User: Which surface of the target does this antibody Fv cover? The target is an anticodon-binding domain-containing protein.

Target: MAAFLLAAYEEDEIGGEARTVLRLHPRLAPYKVAILPLSKKDSLIPIARDIFDRLGERYMVEYDDTQSIGKRYRRQDEIGTPLCITVDFDSLDDNAVTIRDRDSTQQVRVPLSDLENEVRARLGF

Starting design: VH: EVQLVQSGAEVKKPGASVKVSCKASGYKFKYAAMHWVRQAPGQGLEWIGGIFPGDGETKYRRKFQGRVTMTADTSTSTVYMELSSLRSEDTAVYYCTRLRETLVSSEFDYWGQGTLVTVSS VL: DVQVTQSPSSLSASVGDRVTITCRSSQSASSYVFPNRLSWYLHKPGKAPQLLIYGASNRKSGVPDRFSGSGSGTDFTLTISSLQPEDFATYYCLQTLEEPFTFGQGTKVEIK

The predicted pose of the binder on its target:
């Protein structure tokens, strides 16, 4: 186990900041998805909780609305979470959320109606 | 179309209070924060603070804490900013502005027309 | 508090000139996952400020493409590729990563 963690540990850069990332295969990651509402606003919580409950039926999912969103993303990268989902105030109008991939750091807007299929496709299971 | 319409100009004496209103239309009032920015004569723009109408949460720049109160009336889609203990240096044009906040951006995308508040003896 | 400094404080230019305004933040205007939380505004006397650029480089809908933004971290630039008569105004940058939100002191663009 220690050798896999050492082999997965990497340092790179995101947004001009140093990043420590644990590049675990999704099947090995303790959490597959983290649900990160942009802030603790009552308007965002119902959407974020619904996603957490739905994805939690199939995957180990973390919910985190503490501290700044940047610190939350940093923590998820450090523990090897492959996907982060962010609910923001645009979600109230377009019924969509942002998925960010740990490895590529790419962020994509995904309709809530497609989210479970998109997560399954990205995780591979 | 998003519109922010502010109340008219005010003339006040030092020590008085002023309450400026900002009526919003064209978007979901409860789900976007409203902020206030002022410009004193010959000066730049200065952030005062903001309110989230959906829950009434406020954030004030430290120099205004204790003197500023922001409130929102969701039934009329109107935000109010009250500034107390006025001084001559509070003479400024006061703007309300909507904060658009997403994962990737945070900016003031729509602005009211401004309200001149003059504080003179 | 984050200090935001614009350069120059004023400039004189002619219609058709290329204009470059810089904005320096005392701390990074980006976070771990966010693009730069820096925006640019145009302000004319007697009118409300107008958003031009958000996220350092994205034009607001309806803003002419002669306006462009660039930079990251602490150093940002607004460029007007060919100055038009309606562009004579004061320009402000704003950082919104950390409260208090802080504007630059402004750059007045005047007709030569």

Reply: It covers a patch of helices, strands and loops. The heavy chain (HC) meets the target around Lys41, Phe89, Asp90 and Thr98, while the light chain (LC) lies against the helix bearing Ile69, Tyr73 and Asp77. Binder residues always carry HC or LC here, and numbering runs sequentially along each chain, not by an antibody scheme. All structures and binding effects described are predicted by computation, not measured experimentally.

User: What does HC L103G do in the first round?

Reply: HC Leu103, in CDR-H3, rests against target Tyr73, Thr86, Thr98 and Gln107. The edit is predicted to be deleterious relative to the template, meaning the best design so far. No reliable pose emerges, but glycine probably leaves bare a surface that leucine covers.

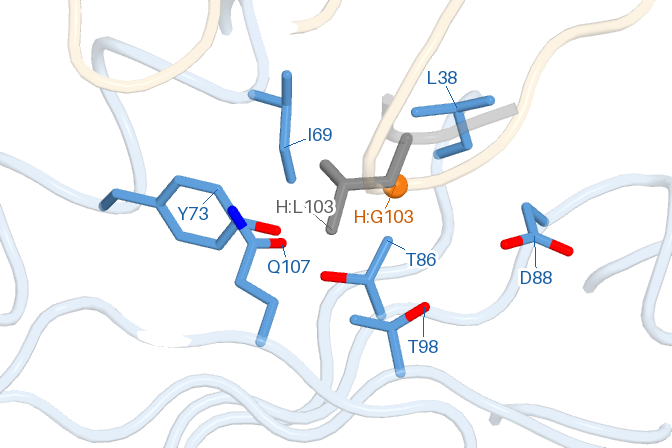
HC L103G, with the old side chain gray, the new residue orange and target residues, including Tyr73, Thr86 and Thr98, blue. The close-ups each come from a single predicted structure, whose polar contacts are dashed; the text goes by what most predictions agree on, which may be fewer bonds.

User: What about HC Y31Q, D55A, R100H and E101I together?

Reply: HC Tyr31 touches target Ser43 and Leu92, and HC Glu101 touches Leu38. HC Asp55 and HC Arg100 form salt bridges with target Lys41 and Asp90, respectively. This combination is predicted to be deleterious. Its geometry is uncertain; losing two charge pairs could matter, but no single edit can be blamed.

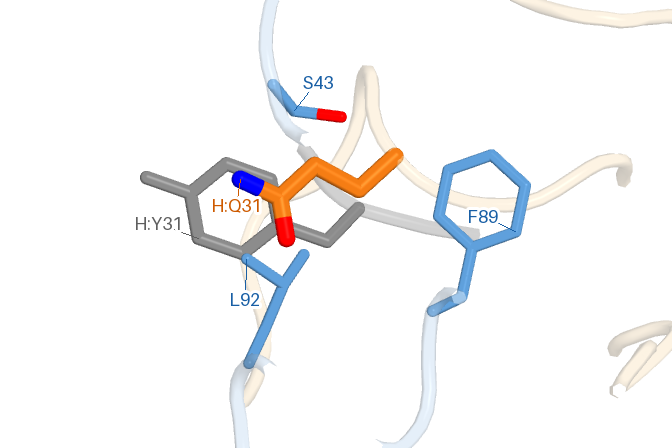
HC Y31Q beside target Ser43, Phe89 and Leu92.

User: How does LC V33M fare?

Reply: LC Val33, in CDR-L1, sits against Gly70 and Tyr73 on the target helix. Methionine here is predicted to be beneficial, and it joins the template. It keeps target Tyr73 and trades Gly70 for Ile14 and Arg100, suggesting that a longer, flexible side chain reaches surface that valine cannot.

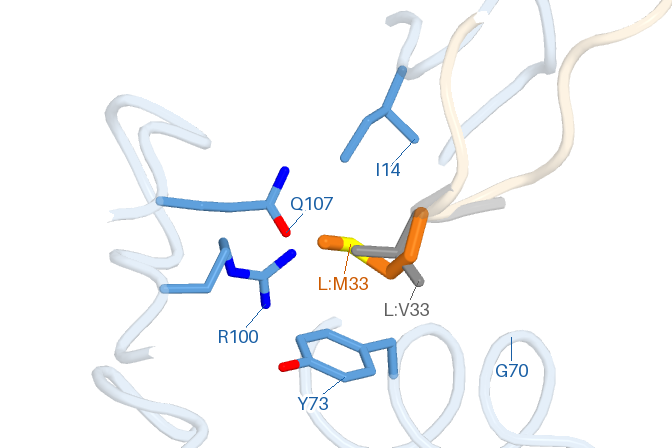
LC V33M among target Ile14, Gly70, Tyr73 and Arg100.

User: And HC F52N?

Reply: The ring of HC Phe52, in CDR-H2, lies against target Lys41 and Phe89. Replacing it is predicted to be strongly deleterious. The complex cannot be placed with confidence, but small, polar asparagine is presumably a poor partner for an aromatic ring and lysine's hydrocarbon stem.

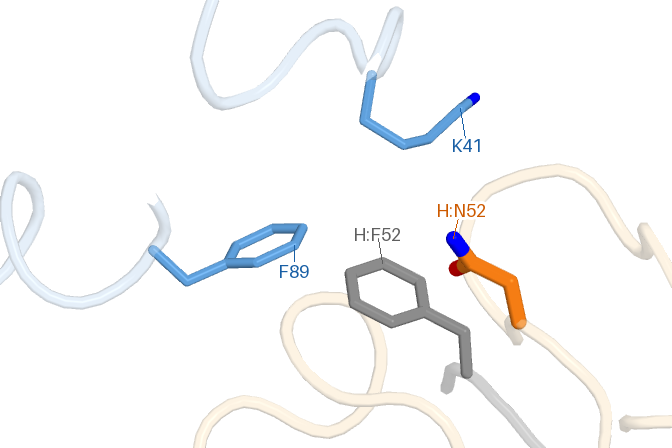
HC F52N next to target Lys41 and Phe89.

User: What happens with LC F34I?

Reply: LC Phe34 touches target Ile69 in the starting design but has no consistent partner in this template. The edit is predicted to be deleterious. There is no dependable pose, and the contacts do not explain the loss.

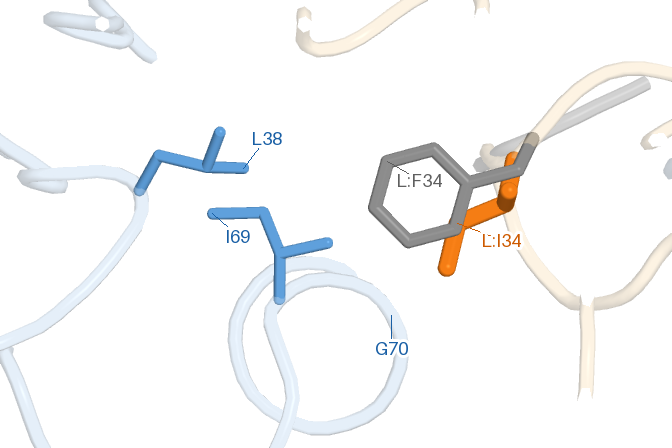
LC F34I near target Leu38, Ile69 and Gly70.

User: What does HC L103P do?

Reply: HC Leu103 now contacts target Ile69, Tyr73, Thr86 and Thr98. Proline in its place is predicted to be deleterious. The pose is unresolved, though proline plausibly lacks leucine's reach and constrains the loop's backbone.

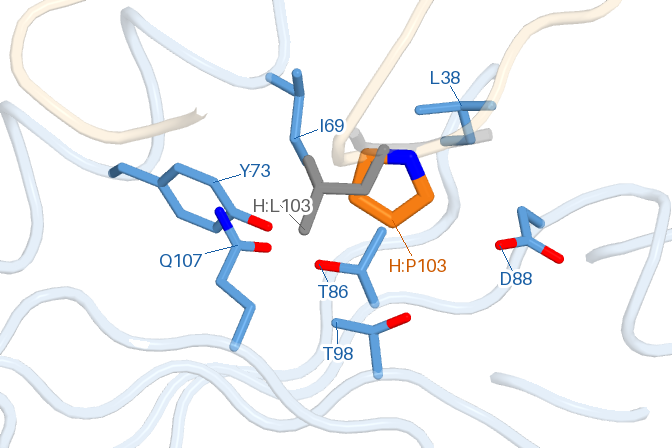
HC L103P with target Ile69, Tyr73, Thr86 and Thr98.

User: How about HC E101F?

Reply: HC Glu101, in CDR-H3, only grazes target Leu38 and Phe89. This edit is predicted to be beneficial and is carried forward. The new ring settles against Leu38, probably because that nonpolar spot suits phenylalanine better than a carboxylate, which is costly to take out of water.

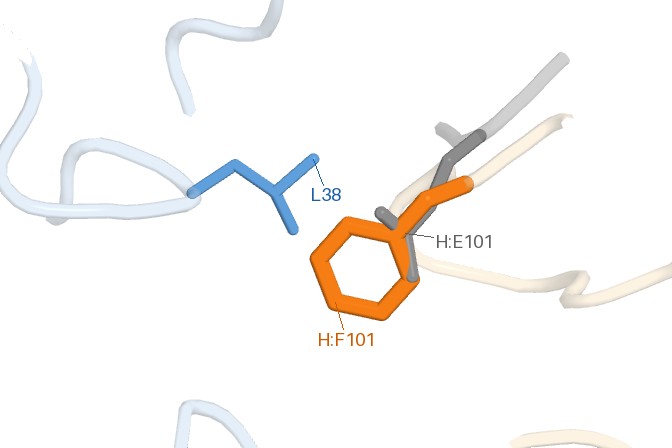
HC E101F beside target Leu38.

User: And next door, HC T102G?

Reply: HC Thr102 makes only light contact with target Leu38 and Asp90. On this template, glycine is predicted to be strongly deleterious. No trustworthy pose results, and such faint contacts do not explain so large an effect. Added loop flexibility is one possibility.

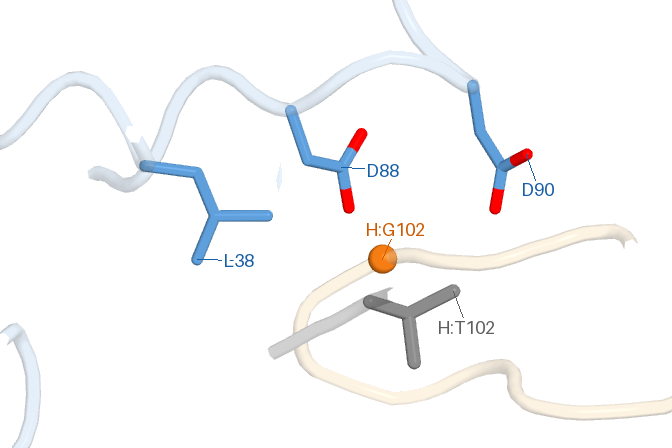
HC T102G near target Leu38, Asp88 and Asp90.

User: What comes of combining HC A33Y, T102G and V104L with LC M33V?

Reply: HC Ala33, in CDR-H1, has no stable contact. HC Thr102 skims target Leu38 and Asp90, and HC Val104 skims Gln107. LC Met33 lies against target Ile14, Tyr73, Arg100 and Thr105. The set is predicted to be strongly beneficial, and all four edits enter the template, undoing the earlier methionine.

HC Tyr33 now meets target Phe89, and HC Leu104 covers Thr98, Gln107 and Arg109, while HC Gly102 brushes Leu38, Asp88 and Asp90. LC Val33 touches target Ile69 and Tyr73, and its backbone hydrogen-bonds to Gln107. Other new hydrogen bonds join the HC Leu103 backbone to target Asp88, HC Ser105 to Asp90, and the LC Tyr32 backbone to Glu17. Losses include the salt bridge from HC Lys28 to target Asp93.

The larger side chains may fill spare room while glycine lets CDR-H3 resettle, but no edit can take the credit alone. Since HC T102G fares badly by itself, its effect may depend on its neighbours.

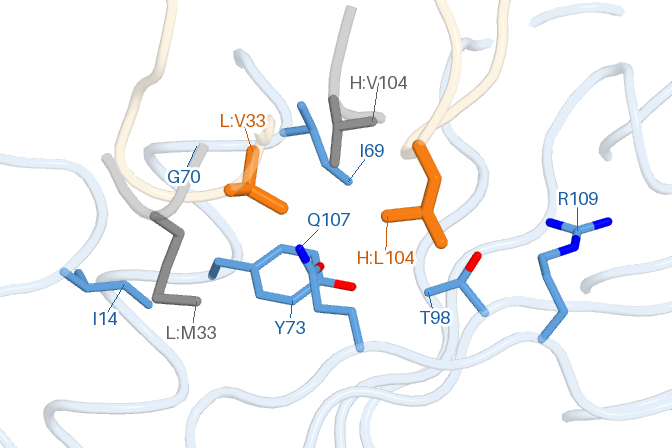
LC M33V and HC V104L with target Ile69, Tyr73, Thr98, Gln107 and Arg109.

User: What does HC L103G do on this template?

Reply: HC Leu103 rests on target Thr86 and Thr98, with its backbone bonded to Asp88. Removing the side chain is predicted to be strongly deleterious. The backbone bond survives, but the packing goes, as do the hydrogen bonds from HC Ser105 to target Asp90 and LC Tyr32 to Glu17. Leucine seems to steady the interface beyond its own site.

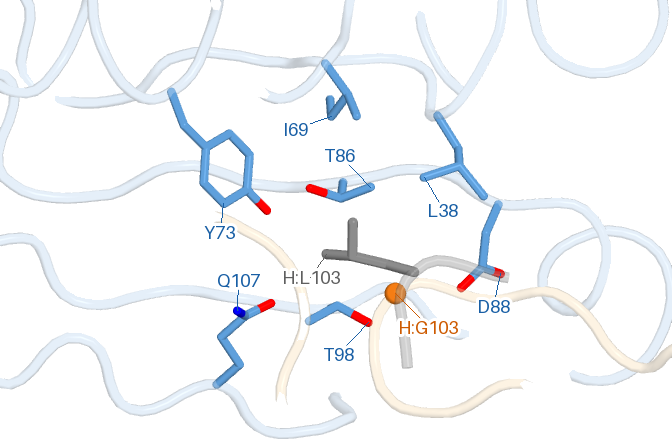
HC L103G beside target Thr86, Asp88 and Thr98.

User: What about LC S28G?

Reply: LC Ser28, in CDR-L1, just reaches target Gly15. The change is predicted to be strongly deleterious. That contact fades, HC Lys28 loses its hydrogen bond to target Leu92, HC Leu104 leaves Arg109, and LC Tyr32 stops packing against Glu17. The local contact explains little; a looser loop might shift the whole Fv.

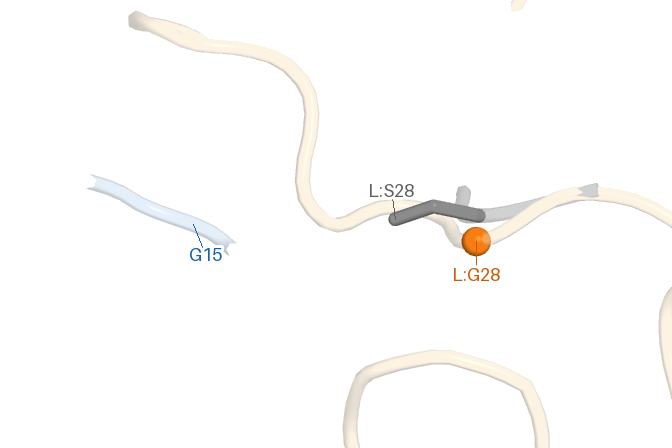
LC S28G near target Gly15.

User: And HC L104V and S105P with LC S30N and V33P?

Reply: HC Leu104 covers target Thr98, Gln107 and Arg109, and HC Ser105 bonds to Asp90. LC Ser30 grazes target Gly15, while LC Val33 meets Ile69, Tyr73 and Gln107. Together, the edits are predicted to be strongly deleterious. LC Pro33 keeps valine's contacts and adds target Gly70, but the other three positions disengage. LC Tyr32 gains a hydrogen bond to target Arg100 while losing Glu17 and Arg19. The reduced CDR-H3 contact is a likely contributor.

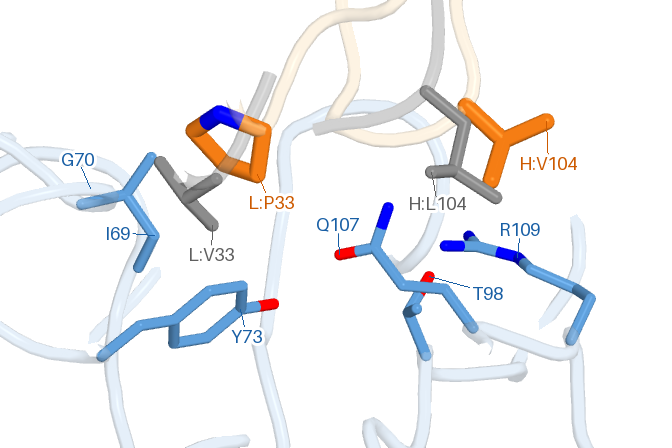
LC V33P and HC L104V with target Ile69, Tyr73, Thr98 and Gln107.

User: How does LC S31G turn out?

Reply: LC Ser31 lightly touches target Ile14, Gly15 and Glu17. This one is predicted to be neutral, so the template keeps serine. Glycine makes the same glancing contacts, which suggests that the hydroxyl adds little.

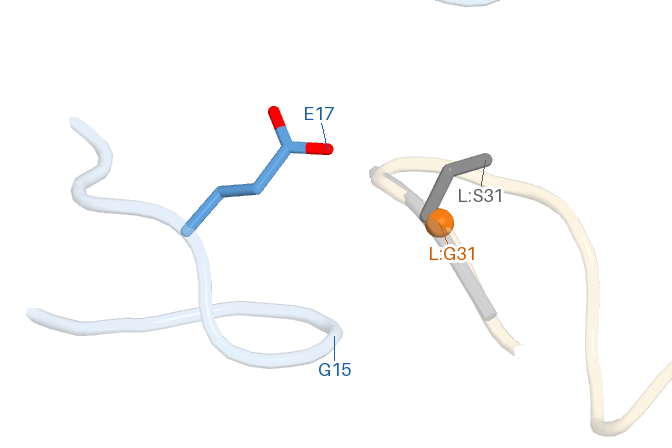
LC S31G near target Gly15 and Glu17.

User: What happens with HC L103Y?

Reply: HC Leu103 sits on target Thr86 and Thr98 and bonds to Asp88 through its backbone. Tyrosine is predicted to be strongly deleterious. It keeps those contacts and adds target Tyr73 and Gln107, but HC Leu104 loses Arg109 and LC Val33 loses its bond to Gln107. The bulkier ring may gain its contacts by displacing its neighbours.

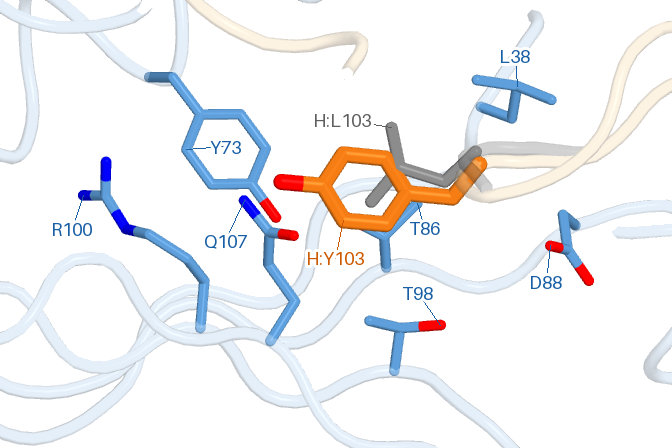
HC L103Y among target Tyr73, Thr86, Thr98 and Gln107.

User: What of HC Y33T, M34I and L104V with LC P100S?

Reply: HC Tyr33 contacts target Phe89, and HC Leu104 spans Thr98, Gln107 and Arg109. Neither HC Met34 nor LC Pro100 has a regular target partner. The round is predicted to be strongly deleterious. HC Thr33 misses Phe89, HC Val104 merely brushes Gln107, and the other two still lack contacts. Shortening two packing side chains is the likely cost, though effects within the Fv are possible.

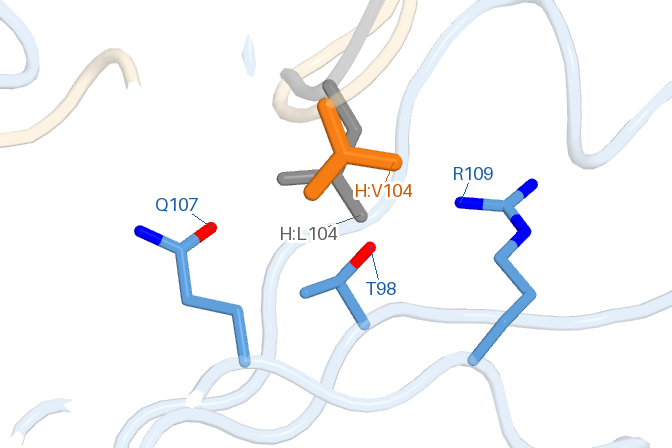
HC L104V beside target Thr98, Gln107 and Arg109.

User: And HC Y33V, M34I, L104V and S105P?

Reply: HC Tyr33 and HC Leu104 pack as just described, HC Ser105 bonds to target Asp90, and HC Met34 has no lasting contact. This group is predicted to be strongly deleterious. It yields no reliable structure, but smaller side chains and a missing hydroxyl could each contribute.

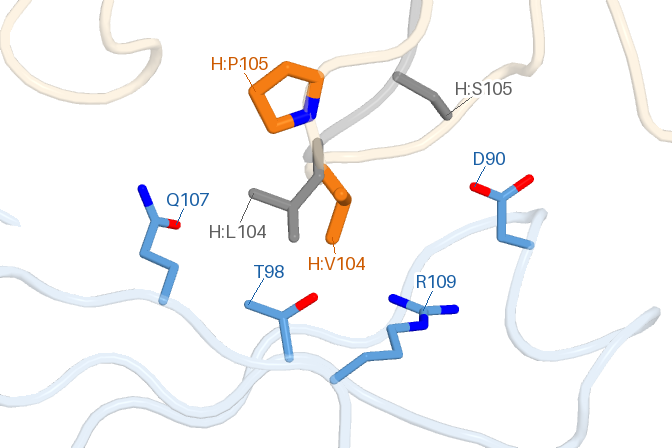
HC L104V and S105P with target Asp90, Thr98, Gln107 and Arg109.

User: What does HC D55F do?

Reply: HC Asp55, in CDR-H2, pairs with target Lys41, as does HC Glu57. Phenylalanine there is predicted to be strongly deleterious. The pose is uncertain, but an uncharged ring cannot form the salt bridge, which probably accounts for some of the loss.

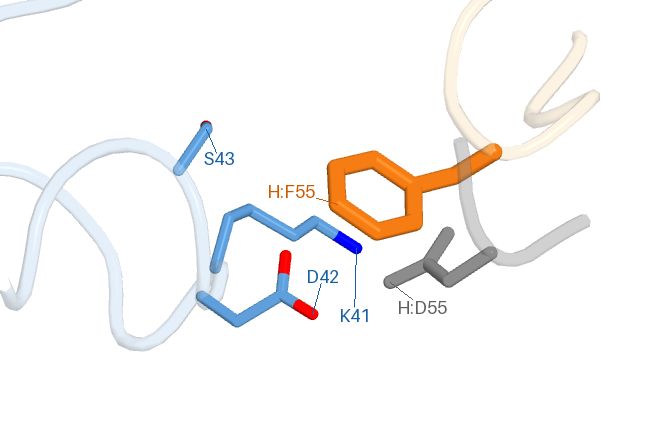
HC D55F near target Lys41, Asp42 and Ser43.

User: Which design comes out best overall?

Reply: The template from round nine, which is predicted to bind far better than the start. It carries HC A33Y, E101F, T102G and V104L, with the LC back at its starting sequence.

Final design: VH: EVQLVQSGAEVKKPGASVKVSCKASGYKFKYAYMHWVRQAPGQGLEWIGGIFPGDGETKYRRKFQGRVTMTADTSTSTVYMELSSLRSEDTAVYYCTRLRFGLLSSEFDYWGQGTLVTVSS VL: DVQVTQSPSSLSASVGDRVTITCRSSQSASSYVFPNRLSWYLHKPGKAPQLLIYGASNRKSGVPDRFSGSGSGTDFTLTISSLQPEDFATYYCLQTLEEPFTFGQGTKVEIK

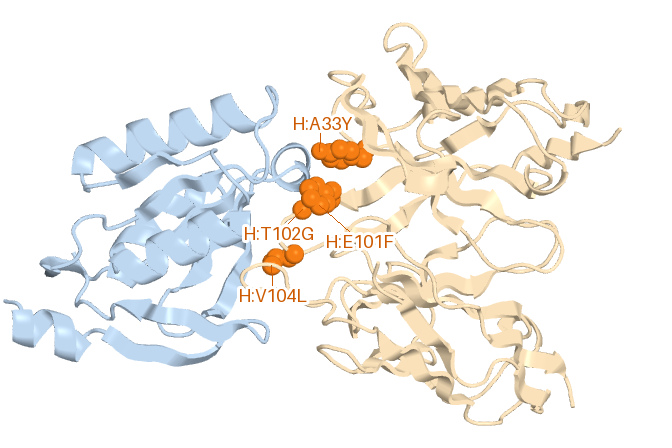
The final complex, with the target pale blue, the binder pale orange and side chains that differ from the start as orange spheres.

User: So what does this target want from a binder?

Reply: The predictions favor a nonpolar CDR-H3 of closely fitted size: HC Phe101 on target Leu38 and Phe89, HC Leu103 on Thr86 and Thr98, and HC Leu104 across Thr98, Gln107 and Arg109. They also favor the aromatic HC Phe52 and HC Tyr33 around target Phe89. Support for HC Tyr33, HC Gly102 and HC Leu104 comes only from combined edits, so they are best kept together.

Among polar contacts, they favor an acid at HC Asp55, facing target Lys41. The modelled interface also pairs HC Glu57 with that lysine, and HC Arg100 and HC Ser105 with target Asp90, while LC Tyr32, LC Val33 and LC Phe34 cover the target helix with aromatic and nonpolar side chains.

They argue against glycine, proline or tyrosine in place of HC Leu103, against giving up the rings of HC Phe52 or LC Phe34, and against making HC T102G alone. A faint contact is no licence to edit, either: LC Ser31 tolerates glycine, but LC Ser28 does not.